Biochemist: The binder is an antibody Fv covering a largely helical surface, and some neighbouring strand and loop, on a Ner winged helix-turn-helix DNA-binding domain-containing protein from Alphaproteobacteria.

The target is: MARTADMVPAEIRFRLNSKGLTFADVDRAYGLKDGTARKAARQPHIDGELAIAEMLSCSPRELWPSRFGVGGKRLKPQPVKNYTDPPRLSHRQKQRAA

The starting Fv is: VH: QVQLQESGPGLVAPSQSLSITCTVSGFPLILFNLNWVRQPPGKGLEWLGMILHDGKTVYNSALKSRLSISKDNSKSQVFLKMNSLHTDDTARYYCARLSFGSMYYWGQGTTLTVSS VL: DIVLTQSPASLSASVGETVTITCRASGNIFYEVAWYQQKQGKSPQLLVYYTDRLADGVPSRFSGSGSGTQYSLKINSLQPEDFGSYYCQHSYSFPYTFGGGTKLEIK

The predicted pose of the binder on its target:
């Protein structure tokens, strides 16, 4: 694992899609409430994180390093910033140019 | 409801091959990872391997030269094959569905006795 | 391969007591630990996943904890139905492995 930033939801969806899966498939496979996997890709949700990571054959902290602290302990409580959507790439470029 | 049921030959001679079938119902096999676990009489649990939802397989390191796991999604069946049986392979064999890294649902298991 | 060492191998306790079973891993397993209960003659049943999350229907008197290489299952106020065997299992890396088990018997 070498990530220093969380994987954006679009990349997670892409990787699931390359295995023939959607977020809804993850929800169904794991008995999760509708929308849980998609929410977990954007915000902290431990069961959704575990489900996505299992389908991608990796650990949750490889996908969302910001949700884990030193030594790999999942943060509880999570930082407030983890409950906001990641900036879009074009939005980040505009902000940096200004 | 989620059900898993193992079926196998019961008694097999040493050096022969084992074939056990896990028949599942209550969920679409194509979406789930399935494990095989065995338990010799009076002893602990031993993980044998797993077939992932996409068909990839991983095996117990000590047994992988003798093991093969496959499945038929349309029949909702997972298959365990083991070659070159020894009396030490006598055990109850379980299939189990993976969720959250854990075996959430288990079959009843089927007993294999390897004896001449 | 990661080896899980459970202790104790067997334990006698009375109804109403609190017991703790430990699982030591030969390397860091980063909280990816499950605990199972197996009653005599029955299939194993999941109690706890990801160190401390209870499976559906598991009573709150069961709890898990730990980090790194050391993990524990605690059973508060033992009930008659809690006697049986307990196993830890890791899912950090392949192959998955189980601990050797702990037999919990009525005193």
């Amino acid at each position: 694992m070498a990530r220093t930033a969380d994987m954006v939801p679009a990349e997670i969806r892409f990787r699931l899609n390359s295995k023939g899966l959607t977020f809804a498939d993850v929800d169904r496979a794991y008995g999760l409430k509708d929308g849980t996997a998609r929410k977990a890709a954007r915000q902290p949700h431990i069961d959704g994180e575990l489900a996505i990571a299992e389908m991608l054959s990796c650990s949750p902290r490889e996908l969302w390093p910001s949700r884990f602290g030193v030594g790999g302990k999942r943060l509880k409580p999570q930082p407030v910033k983890n409950y906001t959507d990641p900036p879009r790439l074009s939005h980040r470029q505009k902000q940096r140019a200004a | 409801q989620v059900q898993l049921q193992e079926s196998g030959p019961g008694l097999v001679a040493p050096s022969q091959s084992l074939s056990i079938t896990c028949t599942v119902s209550g969920f679409p096999l194509i979406l789930f990872n399935l494990n095989w676990v065995r338990q010799p009489p009076g002893k602990g649990l031993e993980w044998l391997g797993m077939i992932l939802h996409d068909g990839k397989t991983v095996y117990n390191s000590a047994l992988k030269s003798r093991l093969s796991i496959s499945k038929d999604n349309s029949k909702s069946q997972v298959f365990l094959k083991m070659n070159s049986l020894h009396t030490d392979d006598t055990a109850r064999y379980y299939c189990a569905r993976l969720s959250f890294g854990s075996m959430y649902y288990w079959g009843q298991g089927t007993t294999l006795t390897v004896s001449s | 391969d990661i080896v899980l060492t459970q202790s104790p191998a067997s334990l006698s306790a009375s109804v109403g007591e609190t017991v703790t079973i430990t699982c030591r891993a030969s390397g860091n397993i980063f909280y990816e630990v499950a605990w199972y209960q197996q009653k005599q003659g029955k299939s194993p049943q999941l109690l706890v996943y990801y160190t401390d999350r209870l499976a559906d229907g598991v009573p709150s008197r069961f709890s898990g904890s730990g980090s790194g290489t050391q993990y524990s299952l605690k059973i508060n106020s033992l009930q008659p139905e809690d006697f049986g065997s307990y196993y830890c299992q890791h899912s950090y890396s392949f192959p998955y492995t189980f601990g050797g088990g702990t037999k919990l018997e009525i005193k």

How should I read the trials?

Structural biologist: Structures and outcomes alike are computed, with each mutation's effect inferred from a predicted interface rather than measured. H: and L: mark the heavy and light chains, numbered sequentially, and unprefixed residues are the target's. Each trial is compared with the reference, the best design so far.

Biochemist: What is the net effect of L:F30A, in CDR-L1?

Structural biologist: A predicted gain in binding, so it enters the reference. The phenylalanine lies against R61, whereas alanine sits by G72. L:Y31 leaves G72 and K73, and H:H53 leaves K19. A smaller side chain may let the loop settle better.

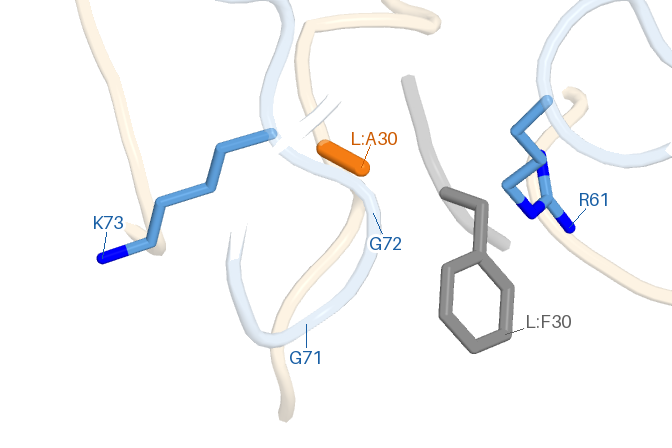
L:F30A near target R61, G72 and K73, with the old side chain gray, the new one orange and target residues blue. Only one of the repeated predictions is pictured each time, with dashes for its possible hydrogen bonds; the description keeps to bonds found in a majority of the models.

Biochemist: True or false: H:S99R/H:F100Y, in CDR-H3, weakens binding.

Structural biologist: True, and the predicted loss is large. In the reference, H:S99 grazes Y30 and E54, while H:F100 nestles among Y30, L32, D47 and L50. The variant cannot be placed reliably, so its contacts offer no explanation.

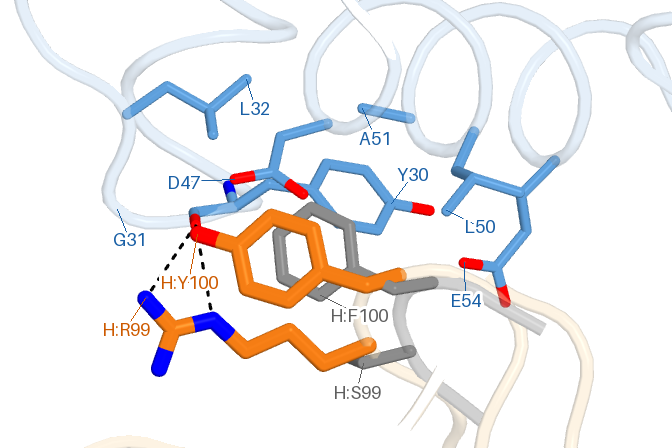
H:S99R/H:F100Y with target Y30, L32, D47, L50 and E54.

Biochemist: H:F32H/L:Y31E, in the CDR1 loops: keep or toss?

Structural biologist: Keep both; predicted binding improves. Histidine retains the phenylalanine's contact with A29 but not Y30. L:Y31 rests against R74 and K76, while glutamate hydrogen-bonds to R74's backbone. An acid plausibly suits that basic stretch, though either mutation could be responsible.

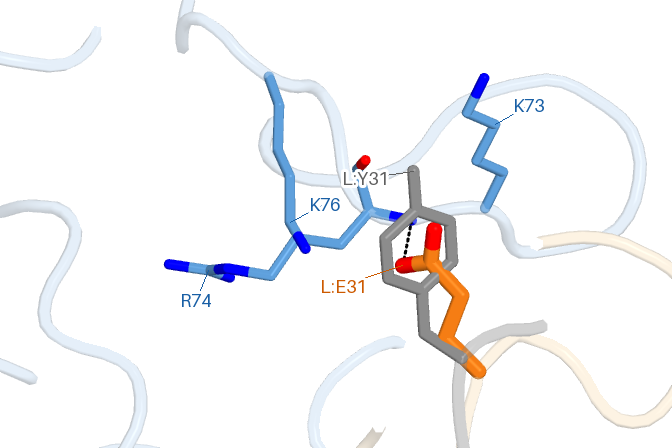
L:Y31E beside target K73, R74 and K76.

Biochemist: What does H:P28S/H:F100L do overall?

Structural biologist: It has no net effect on predicted binding, and the reference stands. Neither residue at H:28 steadily contacts the target. Leucine at H:100 trades L32 for A51, retaining Y30, D47, L50 and the backbone hydrogen bond to E54.

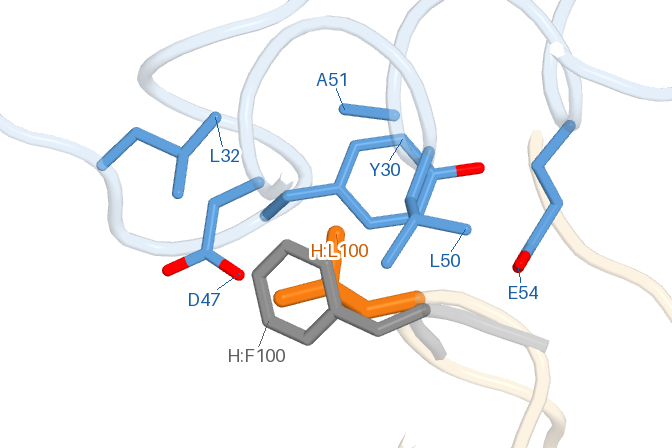
H:F100L among target Y30, L32, D47, L50, A51 and E54.

Biochemist: True or false: L:R53Q, in CDR-L2, binds less well.

Structural biologist: True, according to the prediction. Glutamine still lies against I46 but cannot replace arginine's salt bridge to D47, and L:Y49 stops resting against D47 too. The missing charge is the likely cause.

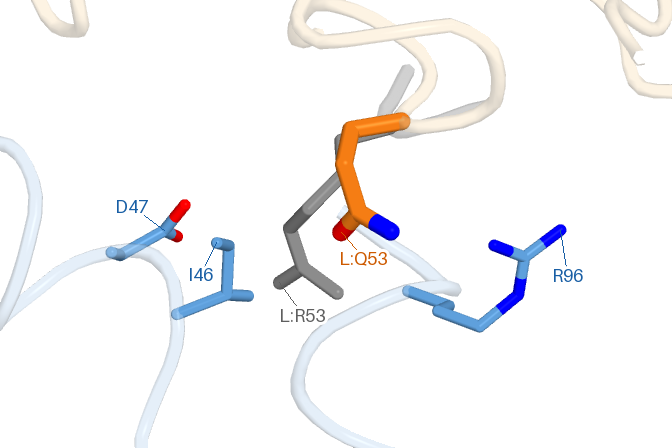
L:R53Q beside target I46 and D47.

Biochemist: H:F100L alone: keep or toss?

Structural biologist: Either; predicted binding is about the same, so phenylalanine stays. Leucine again swaps L32 for A51 and holds the other contacts. This site seems to accept hydrophobic bulk without needing a ring.

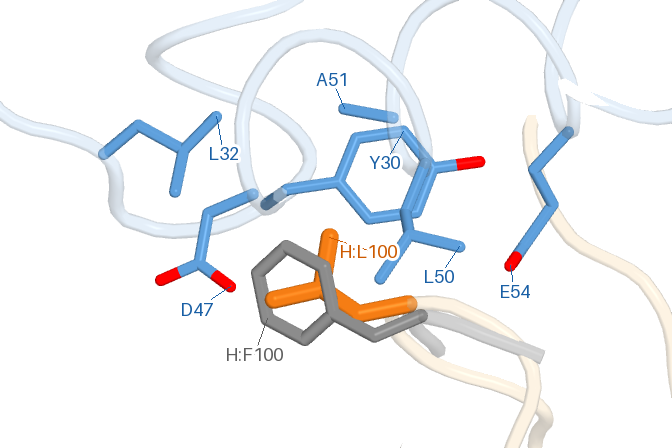
H:F100L with target Y30, L32, D47, L50 and A51.

Biochemist: What is the net result of H:H53S/H:G101S?

Structural biologist: A predicted loss. In CDR-H2, H:H53 now lies against K19 and hydrogen-bonds to S57 and M55's backbone; serine merely brushes K19. H:S101 keeps glycine's backbone bond to E54, while L:E31 exchanges R74 for a K76 salt bridge. Losing histidine's reach may be the cost, but it isn't isolated.

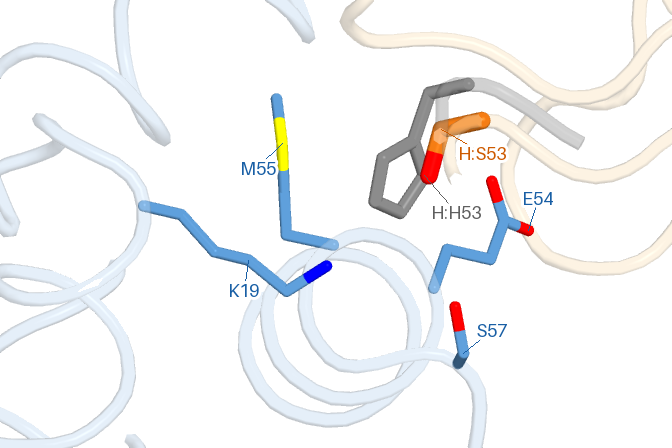
H:H53S near target K19, M55 and S57.

Biochemist: True or false: L:N28T/L:R53Y falls short of the reference.

Structural biologist: True; predicted binding is far weaker. Threonine loses asparagine's hydrogen bond to the G71 backbone, and tyrosine keeps I46 but forfeits the D47 salt bridge. Both losses may contribute.

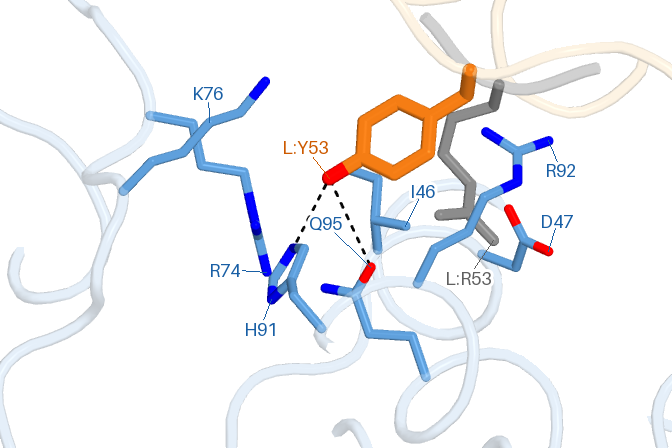
L:R53Y near target I46 and D47.

Biochemist: Keep or toss H:F100Q/L:E31D?

Structural biologist: Toss; predicted binding worsens sharply. The variant's placement is too uncertain to read contacts from. Polar glutamine may suit phenylalanine's largely hydrophobic site poorly, and the shorter aspartate might miss R74's backbone, but both ideas are conjecture.

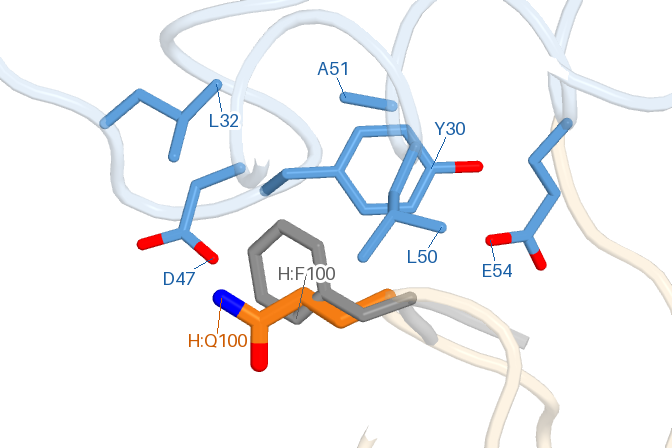
H:F100Q with target Y30, L32, D47 and L50.

Biochemist: What is the net effect of H:H53F/L:Y49H?

Structural biologist: A large predicted loss. Phenylalanine touches K19, L21 and M55 but lacks histidine's hydrogen bonds, and H:K56 comes near the like-charged K19. The framework residue L:Y49 hydrogen-bonds to D47 and leans on L50, whereas histidine there makes no lasting contact. Either chain could account for the drop.

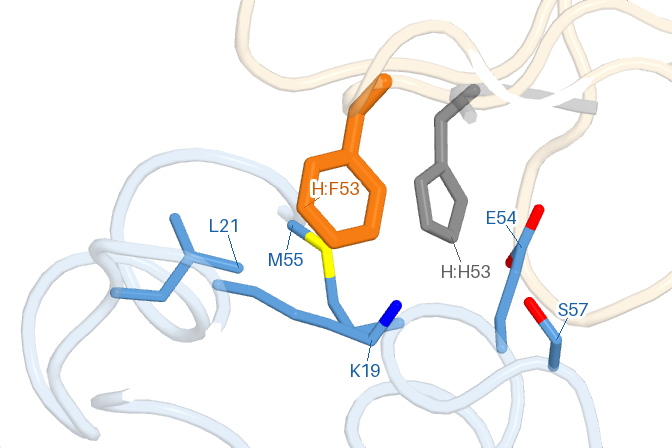
H:H53F near target K19, L21, M55 and S57.

Biochemist: True or false: H:L52V/L:Y49W reduces binding.

Structural biologist: True, as modelled. Leucine and valine at H:52 both only graze S57. Tryptophan loses the hydrogen bond to D47 and scarcely reaches D47 or L50, while L:D52's salt bridge to K76 disappears. I suspect the lost tyrosine, though it isn't changed alone.

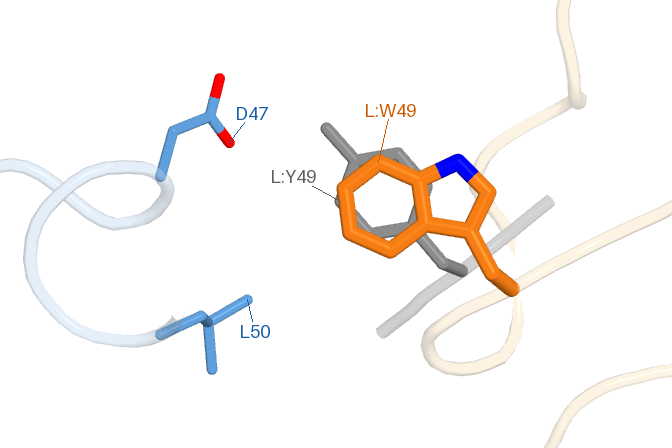
L:Y49W beside target D47 and L50.

Biochemist: L:N28S/L:A30Y: keep or toss?

Structural biologist: Toss; binding is predicted to be much weaker. Serine loses the G71 backbone bond. Tyrosine adds R61 and G71 to alanine's G72 contact, yet L:E31 lets go of R74. Bulk at L:30 may displace the loop, consistent with the gain from L:F30A.

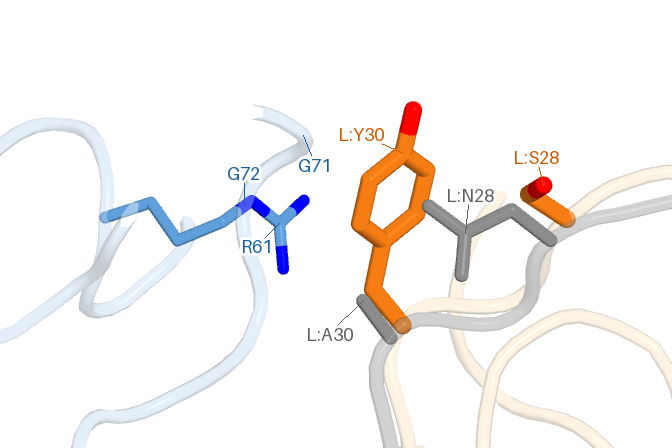
L:N28S/L:A30Y near target R61, G71 and G72.

Biochemist: Where does H:R97V/L:Y50W leave binding overall?

Structural biologist: At a predicted loss. Valine gives up H:R97's faint contact with A29. Tryptophan retains L:Y50's contacts with I46 and L50 but not R74, and L:E31's bond to R74 goes too. The larger ring may fit poorly, although the arginine could also support CDR-H3.

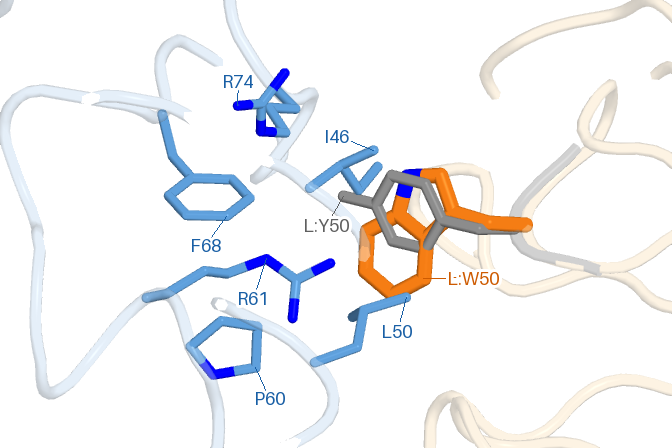
L:Y50W among target I46, L50 and R74.

Biochemist: True or false: H:N33S/L:Y92S binds less well than the reference.

Structural biologist: True, in the prediction. H:N33 only skims E54, and serine has no stable contact. In CDR-L3, L:Y92 lies against R61, which serine hardly reaches. Aromatic rings pair well with arginine, so that may be the greater loss.

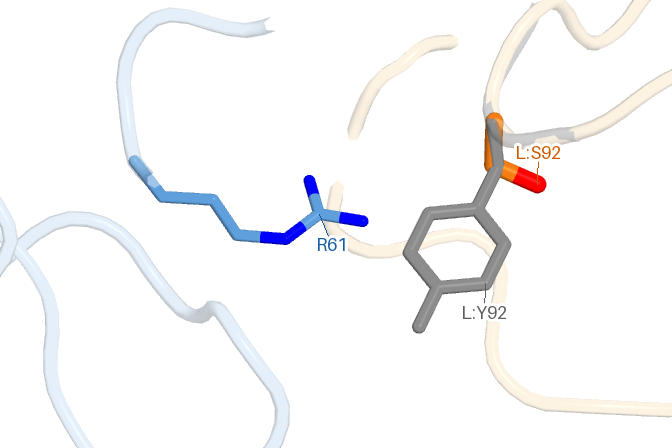
L:Y92S beside target R61.

Biochemist: Keep or toss H:L98R?

Structural biologist: Either; predicted binding hardly moves, so leucine stays. Arginine lies against E54 as leucine does and adds a salt bridge, but H:G101 loses its backbone bond to E54. The changes may cancel.

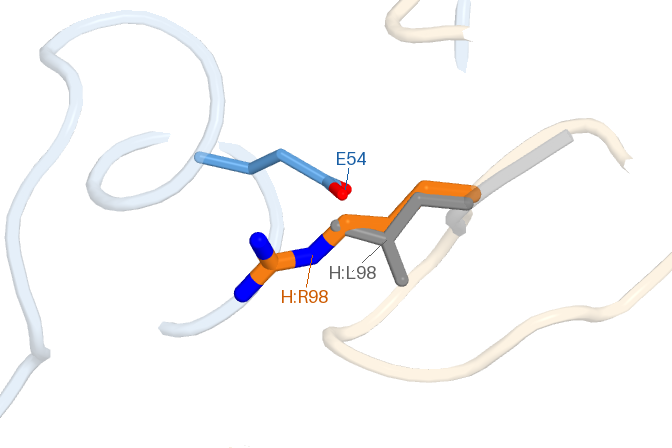
H:L98R beside target E54.

Biochemist: And the net effect of H:H53Y?

Structural biologist: Essentially none is predicted, and the reference stands. Tyrosine keeps the hydrogen bond to M55's backbone and trades K19 and S57 for packing against L21 and M55. A ring that can hydrogen-bond seems sufficient.

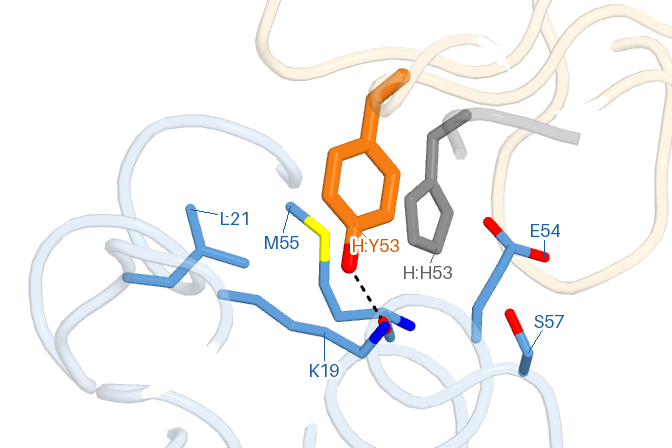
H:H53Y near target K19, L21, M55 and S57.

Biochemist: True or false: L:R53N weakens binding.

Structural biologist: True; a loss is predicted. Asparagine lacks the D47 salt bridge and only brushes I46, and L:E31 loses its R74 bond. As with glutamine, a neutral amide appears a poor substitute for arginine.

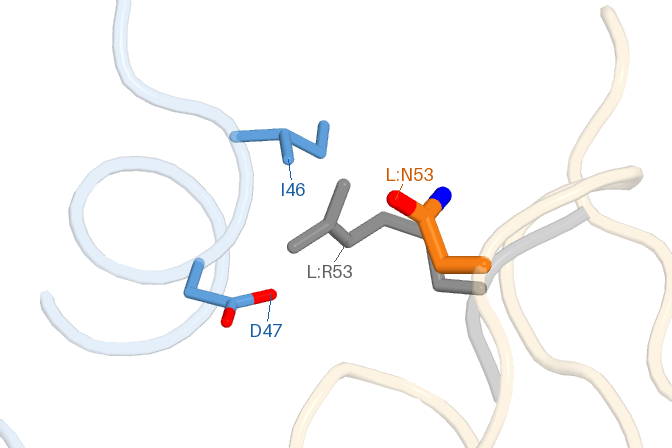
L:R53N beside target I46 and D47.

Biochemist: Which design comes out best?

Structural biologist: The one carrying H:F32H/L:F30A/L:Y31E. It has a confidently modelled interface and is predicted to bind far better than the start.

Its sequence is: VH: QVQLQESGPGLVAPSQSLSITCTVSGFPLILHNLNWVRQPPGKGLEWLGMILHDGKTVYNSALKSRLSISKDNSKSQVFLKMNSLHTDDTARYYCARLSFGSMYYWGQGTTLTVSS VL: DIVLTQSPASLSASVGETVTITCRASGNIAEEVAWYQQKQGKSPQLLVYYTDRLADGVPSRFSGSGSGTQYSLKINSLQPEDFGSYYCQHSYSFPYTFGGGTKLEIK

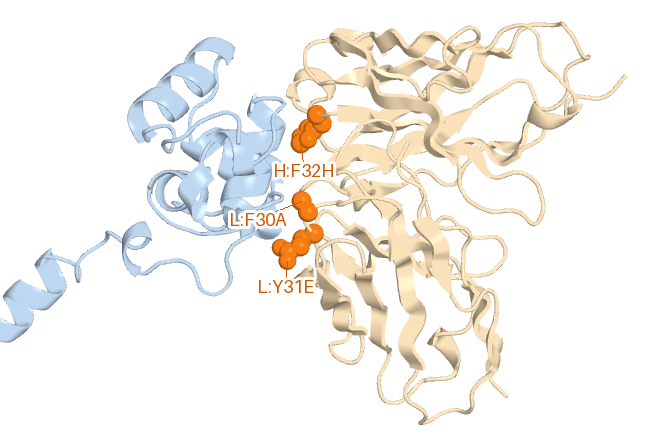
The final complex, with the target pale blue, the binder pale orange and side chains that differ from the start as orange spheres.

Biochemist: So what does this target want from a binder?

Structural biologist: The predictions favor hydrophobic bulk at H:100, phenylalanine or leucine, against Y30 and L50, with CDR-H3 backbone bonds to E54. They favor arginine at L:53 for D47, histidine or tyrosine at H:53 for M55's backbone, and a small residue at L:30 beside G72.

Evidence from paired mutations is less direct, but supports tyrosines at L:49 and L:50 against the I46–L50 helix, tyrosine at L:92 against R61, asparagine at L:28 for G71, and glutamate at L:31 for R74 together with histidine at H:32. L:E32 and L:D52 also form modelled salt bridges to R61 and K76, though neither is varied.

Avoid neutral replacements for L:R53 and large rings at L:30, and be wary of polar residues at H:100 or tryptophan at L:49 or L:50. An added salt bridge, as at H:98, need not improve predicted binding when an existing bond is lost.